# Designing a minibinder against a BFN domain-containing protein

The target is a BFN domain-containing protein from unclassified Elusimicrobiota.

Target sequence: MILCKIETVSFDETAQMGIVLLVEEHGERAVPIWVGIFETQAIMIKIKETHFPRPLTHDLLKSCMEKLGGKVEYVLINDILDNTFYAQIHIVKDDRKDILDSRPSDAIALAVRVNVPIYVNEKVFEFSGVNKENFLKDQKEKLYLSYLESLEDDDMGKLKH

Starting binder: MTSRERFEIFLDEFIKLGKNPDSPFKDVKYFFFRMIGVIMKLPDEGEKKEFKKELDDAFREVAESSEDGYRILQLYMLFAIVDFL

Computed backbone of the complex, before any changes:
Amino acid sequence: MILCKIETVSFDETAQMGIVLLVEEHGERAVPIWVGIFETQAIMIKIKETHFPRPLTHDLLKSCMEKLGGKVEYVLINDILDNTFYAQIHIVKDDRKDILDSRPSDAIALAVRVNVPIYVNEKVFEFSGVNKENFLKDQKEKLYLSYLESLEDDDMGKLKH
Amino acid sequence: MTSRERFEIFLDEFIKLGKNPDSPFKDVKYFFFRMIGVIMKLPDEGEKKEFKKELDDAFREVAESSEDGYRILQLYMLFAIVDFL
Repeated sequence: MILCKIETVSFDETAQMGIVLLVEEHGERAVPIWVGIFETQAIMIKIKETHFPRPLTHDLLKSCMEKLGGKVEYVLINDILDNTFYAQIHIVKDDRKDILDSRPSDAIALAVRVNVPIYVNEKVFEFSGVNKENFLKDQKEKLYLSYLESLEDDDMGKLKH
Repeated sequence: MTSRERFEIFLDEFIKLGKNPDSPFKDVKYFFFRMIGVIMKLPDEGEKKEFKKELDDAFREVAESSEDGYRILQLYMLFAIVDFL
């Protein structure tokens, strides 16, 4: 299993989904993970250090696990079957190890809250891996086009002048 | 008008409109992209980093003030764009 980090989180308005880009810590490969928009929000809230007065679902998940004596060791994006990504949450309680099956989105959202490593299995890289720099270049080009389109829609600015 | 002065005008409008739940989100988005435009044209990476930090802080302030889950989601979708500057 390969140690990864979250390089970027982005959103595809057409698909109504988020994209979490996991990159090798010591390499050029990346895996784009498509996740639901609410789970994208949960990941972004923690990454951007936004503070809300009430616990969100993944905060509650963390608290429940801790109250019951569980500690997350790491998360693993372990498999892809029929275009579905699978994840595992690796837990220790009283020196005993256990594994929860999870969506990648929930595993990642929990991992960023408890500050544990994110691993990706070699099989997942082989089936879904991309070159990191090519993916980032393509995303930058999409940003630039979106910015230019915002200038063409500048008629909305008339309502503010 | 300097880049600093222009950015601050857009930032103030972004915060004001972002915190007002009755404001159409299109107006929040407009001022967000105007700030992006200022940042993209800055010649110095140190200045870009400074303005990005001010934008991050403003986004966090606006998101923390909102009680509308969908509006918070829309804000994070815009904020993800900053990571590509």

Every structure and binding effect described here is computed, not measured.

## Helix 4 of the binder

The first variant changes the starting binder from Y to A at position 70 and M to K at position 77. The modelled interaction gets stronger. Neither residue at position 70 has a lasting contact with the target. K77 lies against target F11 and E13, as methionine does, and adds a salt bridge to E13. That charge pair is the likelier cause, although the mutations are not tested apart. Both carry forward into the current lead.

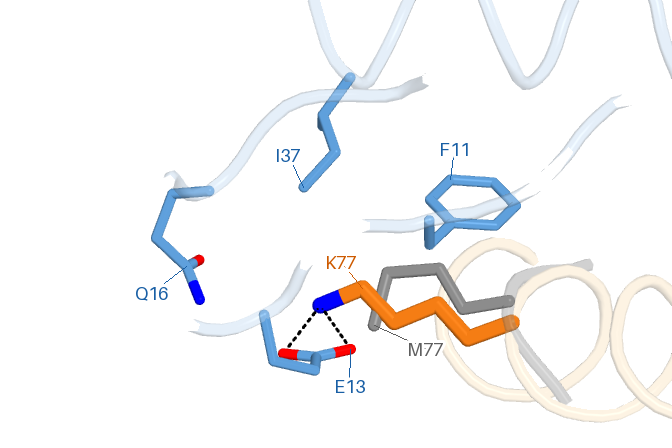
M to K at position 77, with the old side chain gray, the new one orange, and target F11, E13, Q16 and I37 blue. Dashes in these pictures mark polar contacts in a single prediction; the description keeps to bonds found in a majority of the models.

Next comes F to M at position 79, which weakens the modelled interaction. The current lead's F79 rests against target K48, whereas methionine only grazes K48 and M44. A broad ring probably covers the hydrocarbon part of the lysine better than a thin, flexible chain.

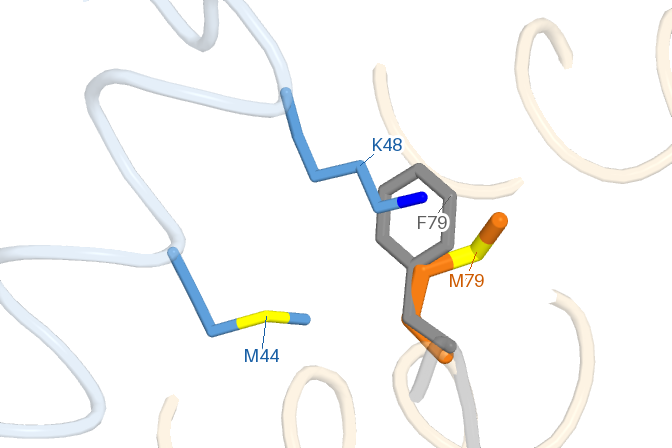
F to M at position 79, beside target M44 and K48.

With F to H at position 84, the modelled interaction gets weaker. Histidine retains the contacts with target T8, S10 and Q139 but misses L136, and binder L73 and Y76 lose touch with target F11. The smaller, more polar ring seems a poorer fit for this space between a target strand and helix.

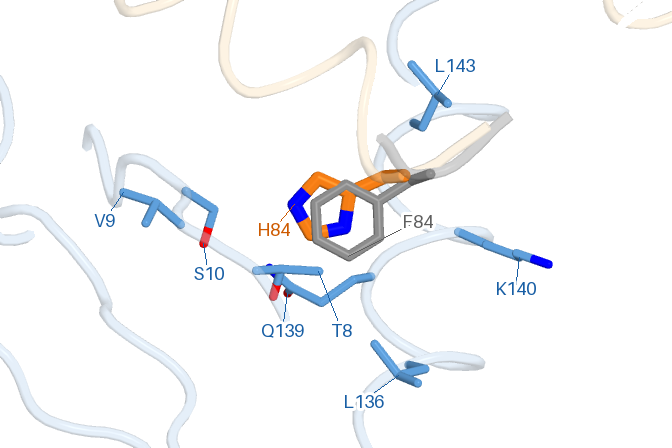
F to H at position 84, among target T8, S10, L136 and Q139.

## Helices 2 and 3 alongside helix 4

Pairing D to I at position 27 with E to S at position 64 gives a weaker modelled interaction. On helix 2, I27 finds a new contact with target M156. On helix 3, E64 sits against target T50 and H51 and hydrogen bonds to the H51 backbone, while the short serine hardly reaches H51. Losing this hold on the target loop plausibly outweighs the added hydrophobic contact.

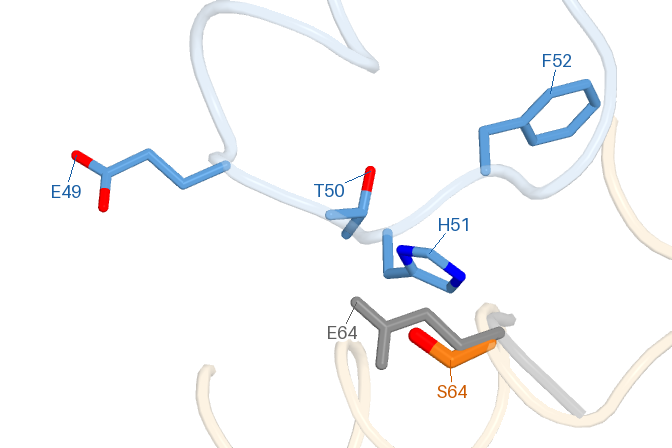
E to S at position 64, near target E49, T50, H51 and F52.

Changing F to Q at position 33 makes the modelled interaction much weaker. F33, on helix 2, spans S146, Y147 and S150 of a target helix; glutamine reaches only Y147. Contacts shift elsewhere too: binder I36 and I81 pick up target Y147, while binder L73 and L85 leave target F11 and L143, respectively. The result suggests that a flexible amide cannot replace the flat, nonpolar surface of this ring.

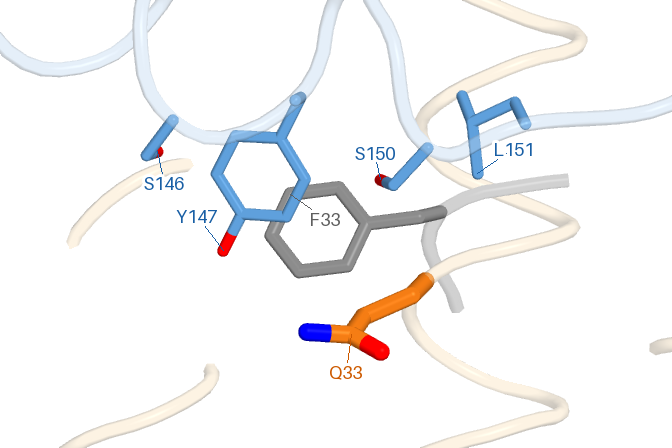
F to Q at position 33, facing target S146, Y147, S150 and L151.

The next variant combines R to Y at position 34 with F to M at position 84, and the modelled interaction weakens. On helix 2, Y34 exchanges arginine's faint contacts with target L151 and D154 for packing against L159. M84 touches target Q139 and L143 but gives up T8, S10 and L136. Leaving the target strand may be the main cost, and a new salt bridge between binder D56 and target K48 does not rescue the variant.

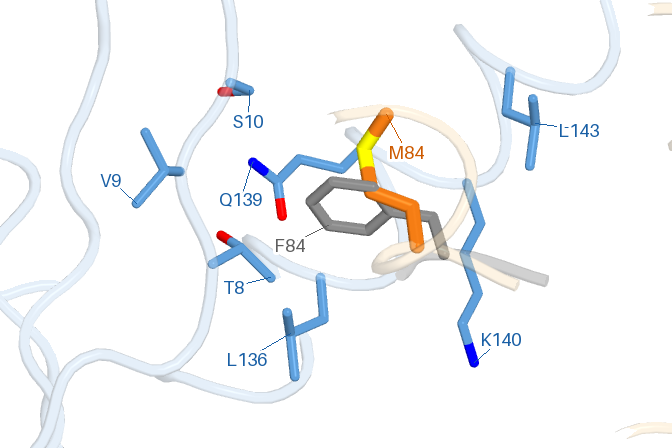
F to M at position 84, with target T8, S10, L136, Q139 and L143.

R to Y at position 34 returns, now with F to E at position 79. Again the modelled interaction is weaker than the current lead's. Y34 meets target L159, and E79 stays against target K48 but forms no salt bridge despite their opposite charges. Binder Y76 also stops packing against target T50. Since Y34 is never tested alone, its share of either loss is uncertain.

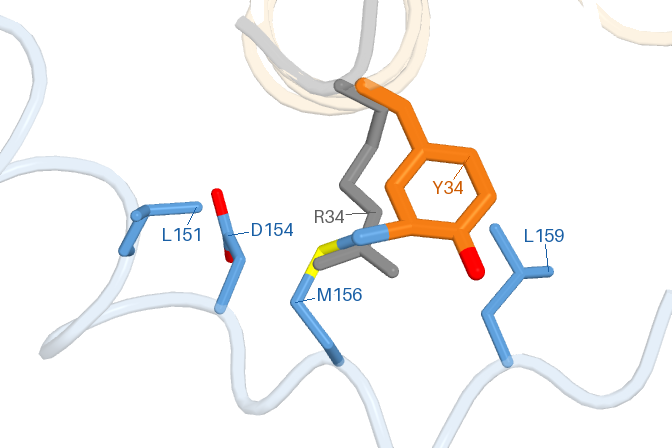
R to Y at position 34, near target L151, D154, M156 and L159.

Together, M to Q at position 40 and L to Q at position 73 weaken the modelled interaction greatly. M40, on helix 2, lies against target Y144 and Y147, which glutamine merely brushes. On helix 4, Q73 keeps target I37 and makes a backbone hydrogen bond with Q41, but loses F11. Both mutations put polar amides where nonpolar side chains meet aromatic rings, so either could be responsible.

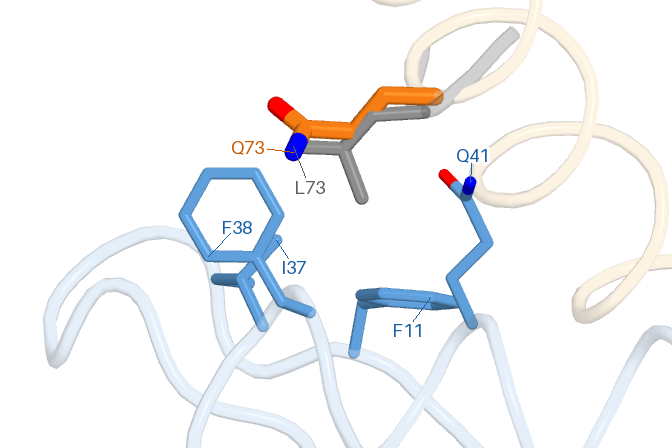
L to Q at position 73, beside target F11, I37, F38 and Q41.

## The binder's C-terminus

After L to V at position 85, the modelled interaction is essentially unchanged. Either side chain reaches target L143 from the end of the binder, suggesting that a smaller hydrophobic group is enough here. The current lead keeps its leucine.

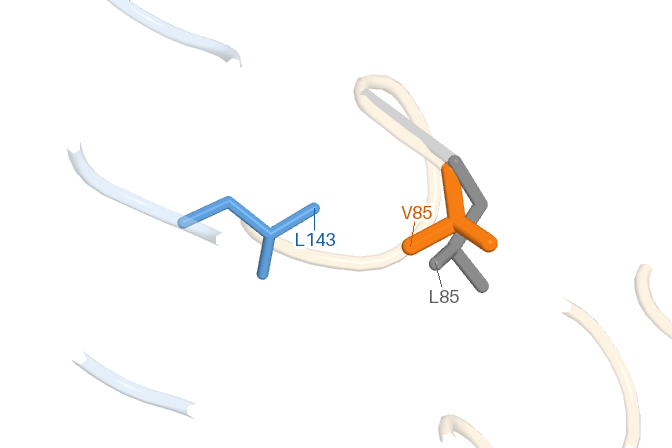
L to V at position 85, next to target L143.

## Around the target's 37–52 helix and loop

A variant carrying R to Y at position 60 and F to H at position 79 has a much weaker modelled interaction. In the current lead, R60 on helix 3 hydrogen bonds to the backbone of target K48 and touches T50, while binder F79 also leans on K48. The variant cannot be placed reliably on the target, so no new contacts are available to explain the loss.

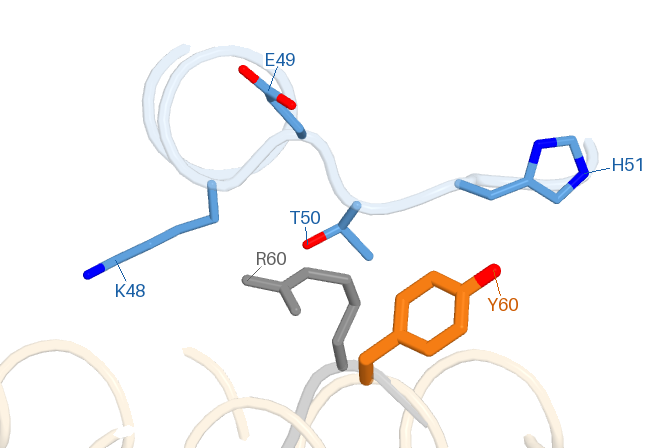
R to Y at position 60, with target K48, E49, T50 and H51.

On its own, R to W at position 60 also weakens the modelled interaction sharply. The binding arrangement is again uncertain, but this time one mutation is responsible. Arginine offers hydrogen bond donors at the end of a long, flexible chain, and a bulky ring probably cannot reach the target K48 backbone in the same way.

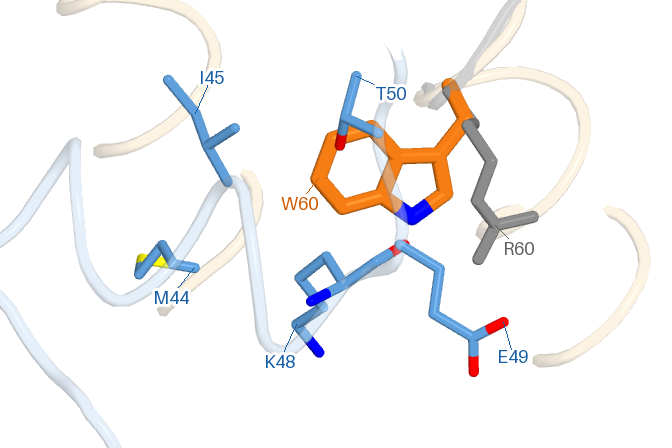
R to W at position 60, overlaid on the current lead's pose near target K48, E49 and T50.

With L to F at position 73 and F to N at position 84, the modelled interaction becomes far weaker. No trustworthy arrangement of the complex emerges. Phenylalanine might crowd the space leucine occupies by target F11, I37 and Q41, and asparagine may be too small and polar to replace binder F84. The two effects cannot be separated.

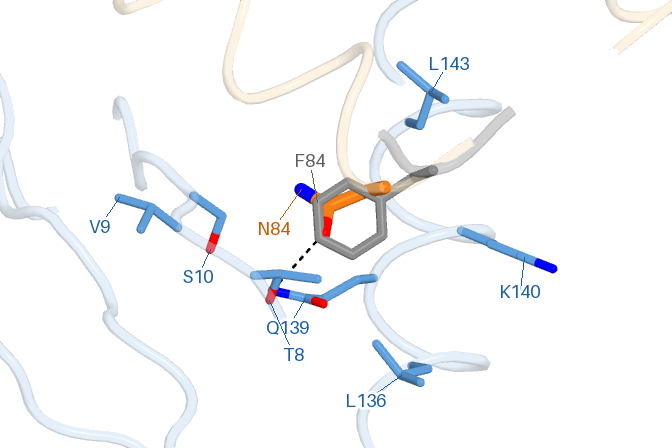
F to N at position 84, among target T8, S10, L136 and Q139.

Mutating Y to N at position 76 and A to V at position 80 leaves the modelled interaction much weaker. Y76, on helix 4, contacts target F11, Q41, M44, I45 and T50, with a hydrogen bond to T50. Asparagine hydrogen bonds to Q41 but packs only against M44, and binder R60 and E64 both slip off target T50. V80 keeps alanine's partners, target F11 and M44. Losing the large ring is the likelier explanation, although valine's extra bulk may contribute.

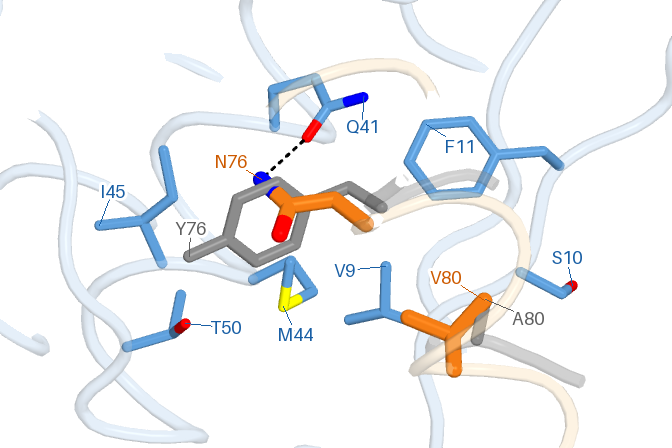
Y to N at position 76 and A to V at position 80, with target F11, Q41, M44, I45 and T50.

Another variant joins M to Y at position 40 with Y to F at position 76, and the modelled interaction strengthens. Y40 keeps methionine's partners, target Y144 and Y147, and binder I36 gains a contact with Y147. F76 loses the hydrogen bond to target T50 but still packs against M44, I45 and T50, and now meets F52. This largely nonpolar patch appears to need the ring more than the hydroxyl. Both mutations enter the current lead.

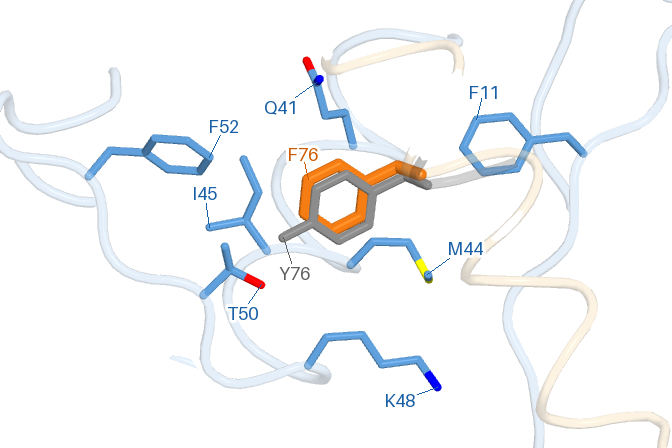
Y to F at position 76, surrounded by target M44, I45, T50 and F52.

## The target helix around L143

Changing I to K at position 81 makes the modelled interaction stronger. Both side chains reach from helix 4 to target L143, no new salt bridge appears, and binder L73 loses its contact with target F11. The contacts therefore do not explain the gain. Lysine may preserve the packing with its hydrocarbon stem while leaving its charge in water. K81 joins the current lead.

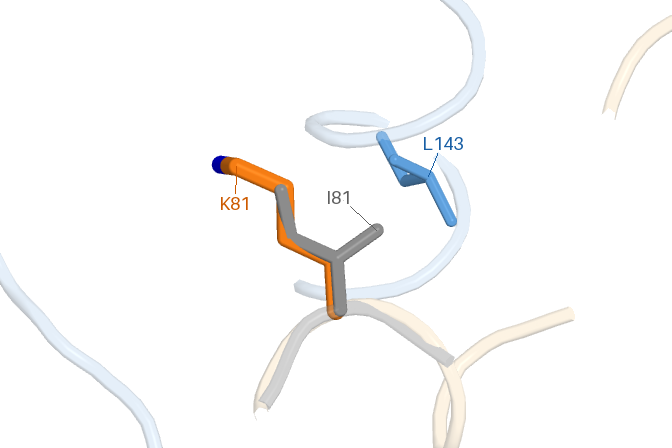
I to K at position 81, beside target L143.

When F to L at position 33 accompanies L to H at position 85, the modelled interaction gets much weaker. In the current lead, F33 covers target S146, Y147 and S150, and binder L85 touches target L143. The variant's placement is too uncertain to read contacts from. Its result fits a need for the ring at position 33, as the glutamine variant suggests, but the polar histidine could also matter.

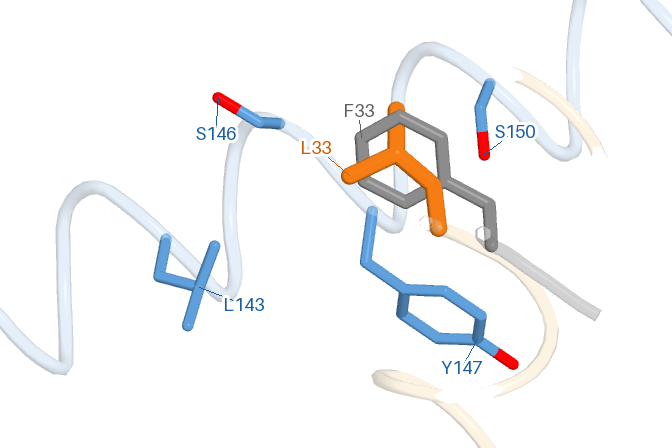
F to L at position 33, facing target L143, S146, Y147 and S150.

## Contacts near target Q41, H51 and Y144

E to R at position 64 and L to G at position 73 together yield a weaker modelled interaction. R64 only skims target H51, without glutamate's backbone hydrogen bond or its contact with T50. G73 loses target I37 and scarcely meets Q41, and binder K77 no longer packs against target E13. Arginine cannot stand in as a hydrogen bond acceptor, and glycine removes a side chain and tends to loosen helices, so both mutations may contribute.

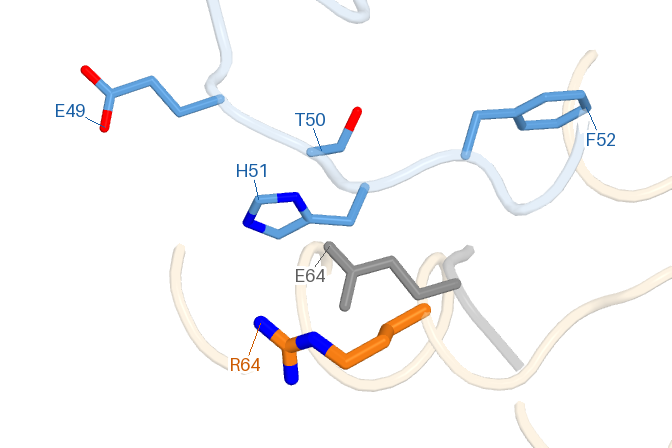
E to R at position 64, near target E49, T50, H51 and F52.

Reverting Y to M at position 40 leaves the modelled interaction about the same. Methionine lacks the hydrogen bond that Y40 makes to the target Y144 backbone in the current lead, but it keeps Y144 and Y147 and adds L143. This suggests that F76 supplies most of the gain in the earlier pair, although that pair is tested without K81. The current lead retains Y40.

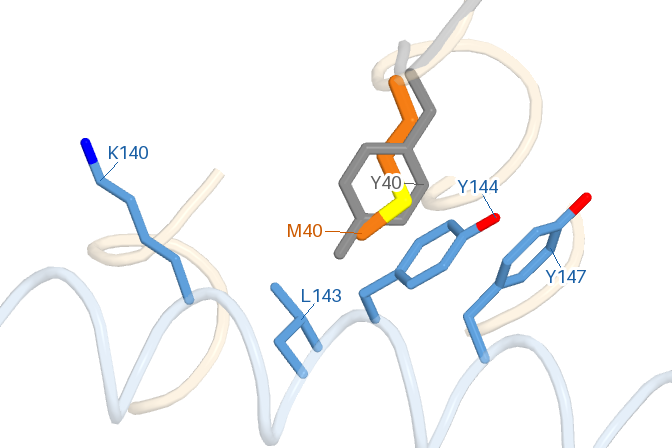
Y to M at position 40, with target K140, L143, Y144 and Y147.

## The interface as a whole

The best design overall carries Y to A at position 70, M to K at position 77, M to Y at position 40, Y to F at position 76 and I to K at position 81. Its modelled interaction is much stronger than the starting binder's, and its interface is predicted with confidence.

Final binder: MTSRERFEIFLDEFIKLGKNPDSPFKDVKYFFFRMIGVIYKLPDEGEKKEFKKELDDAFREVAESSEDGARILQLFKLFAKVDFL

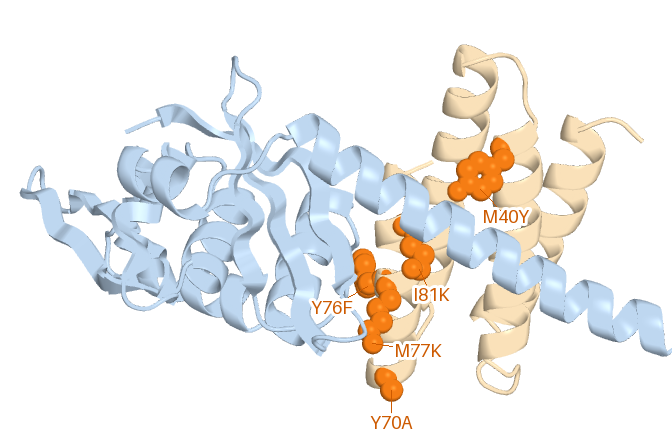
The final complex, with the target pale blue, the binder pale orange and side chains that differ from the start as orange spheres.

The predictions favor a binder that presents broad, nonpolar rings to this target: F33 against target S146, Y147 and S150; F76 against target M44, I45 and F52; F79 along target K48; and F84 between the target strand at T8 and S10 and the helix at Q139. Binder L73 and A80 fill in around them. Position 40 accepts tyrosine or methionine, and position 85 accepts leucine or valine.

Around this packing, the predictions favor charged side chains with specific partners. Binder R60 and E64 hydrogen bond to the target backbone at K48 and H51, while binder K77 and the unchanged D83 form salt bridges with target E13 and K48. Lysine is also preferred to isoleucine at position 81, for reasons that remain unclear.

The predictions argue against swapping the phenylalanine rings for smaller or polar side chains, and against a bulky aromatic residue at position 60. They also discourage shortening E64, reversing its charge or replacing L73, although that evidence comes only from paired mutations.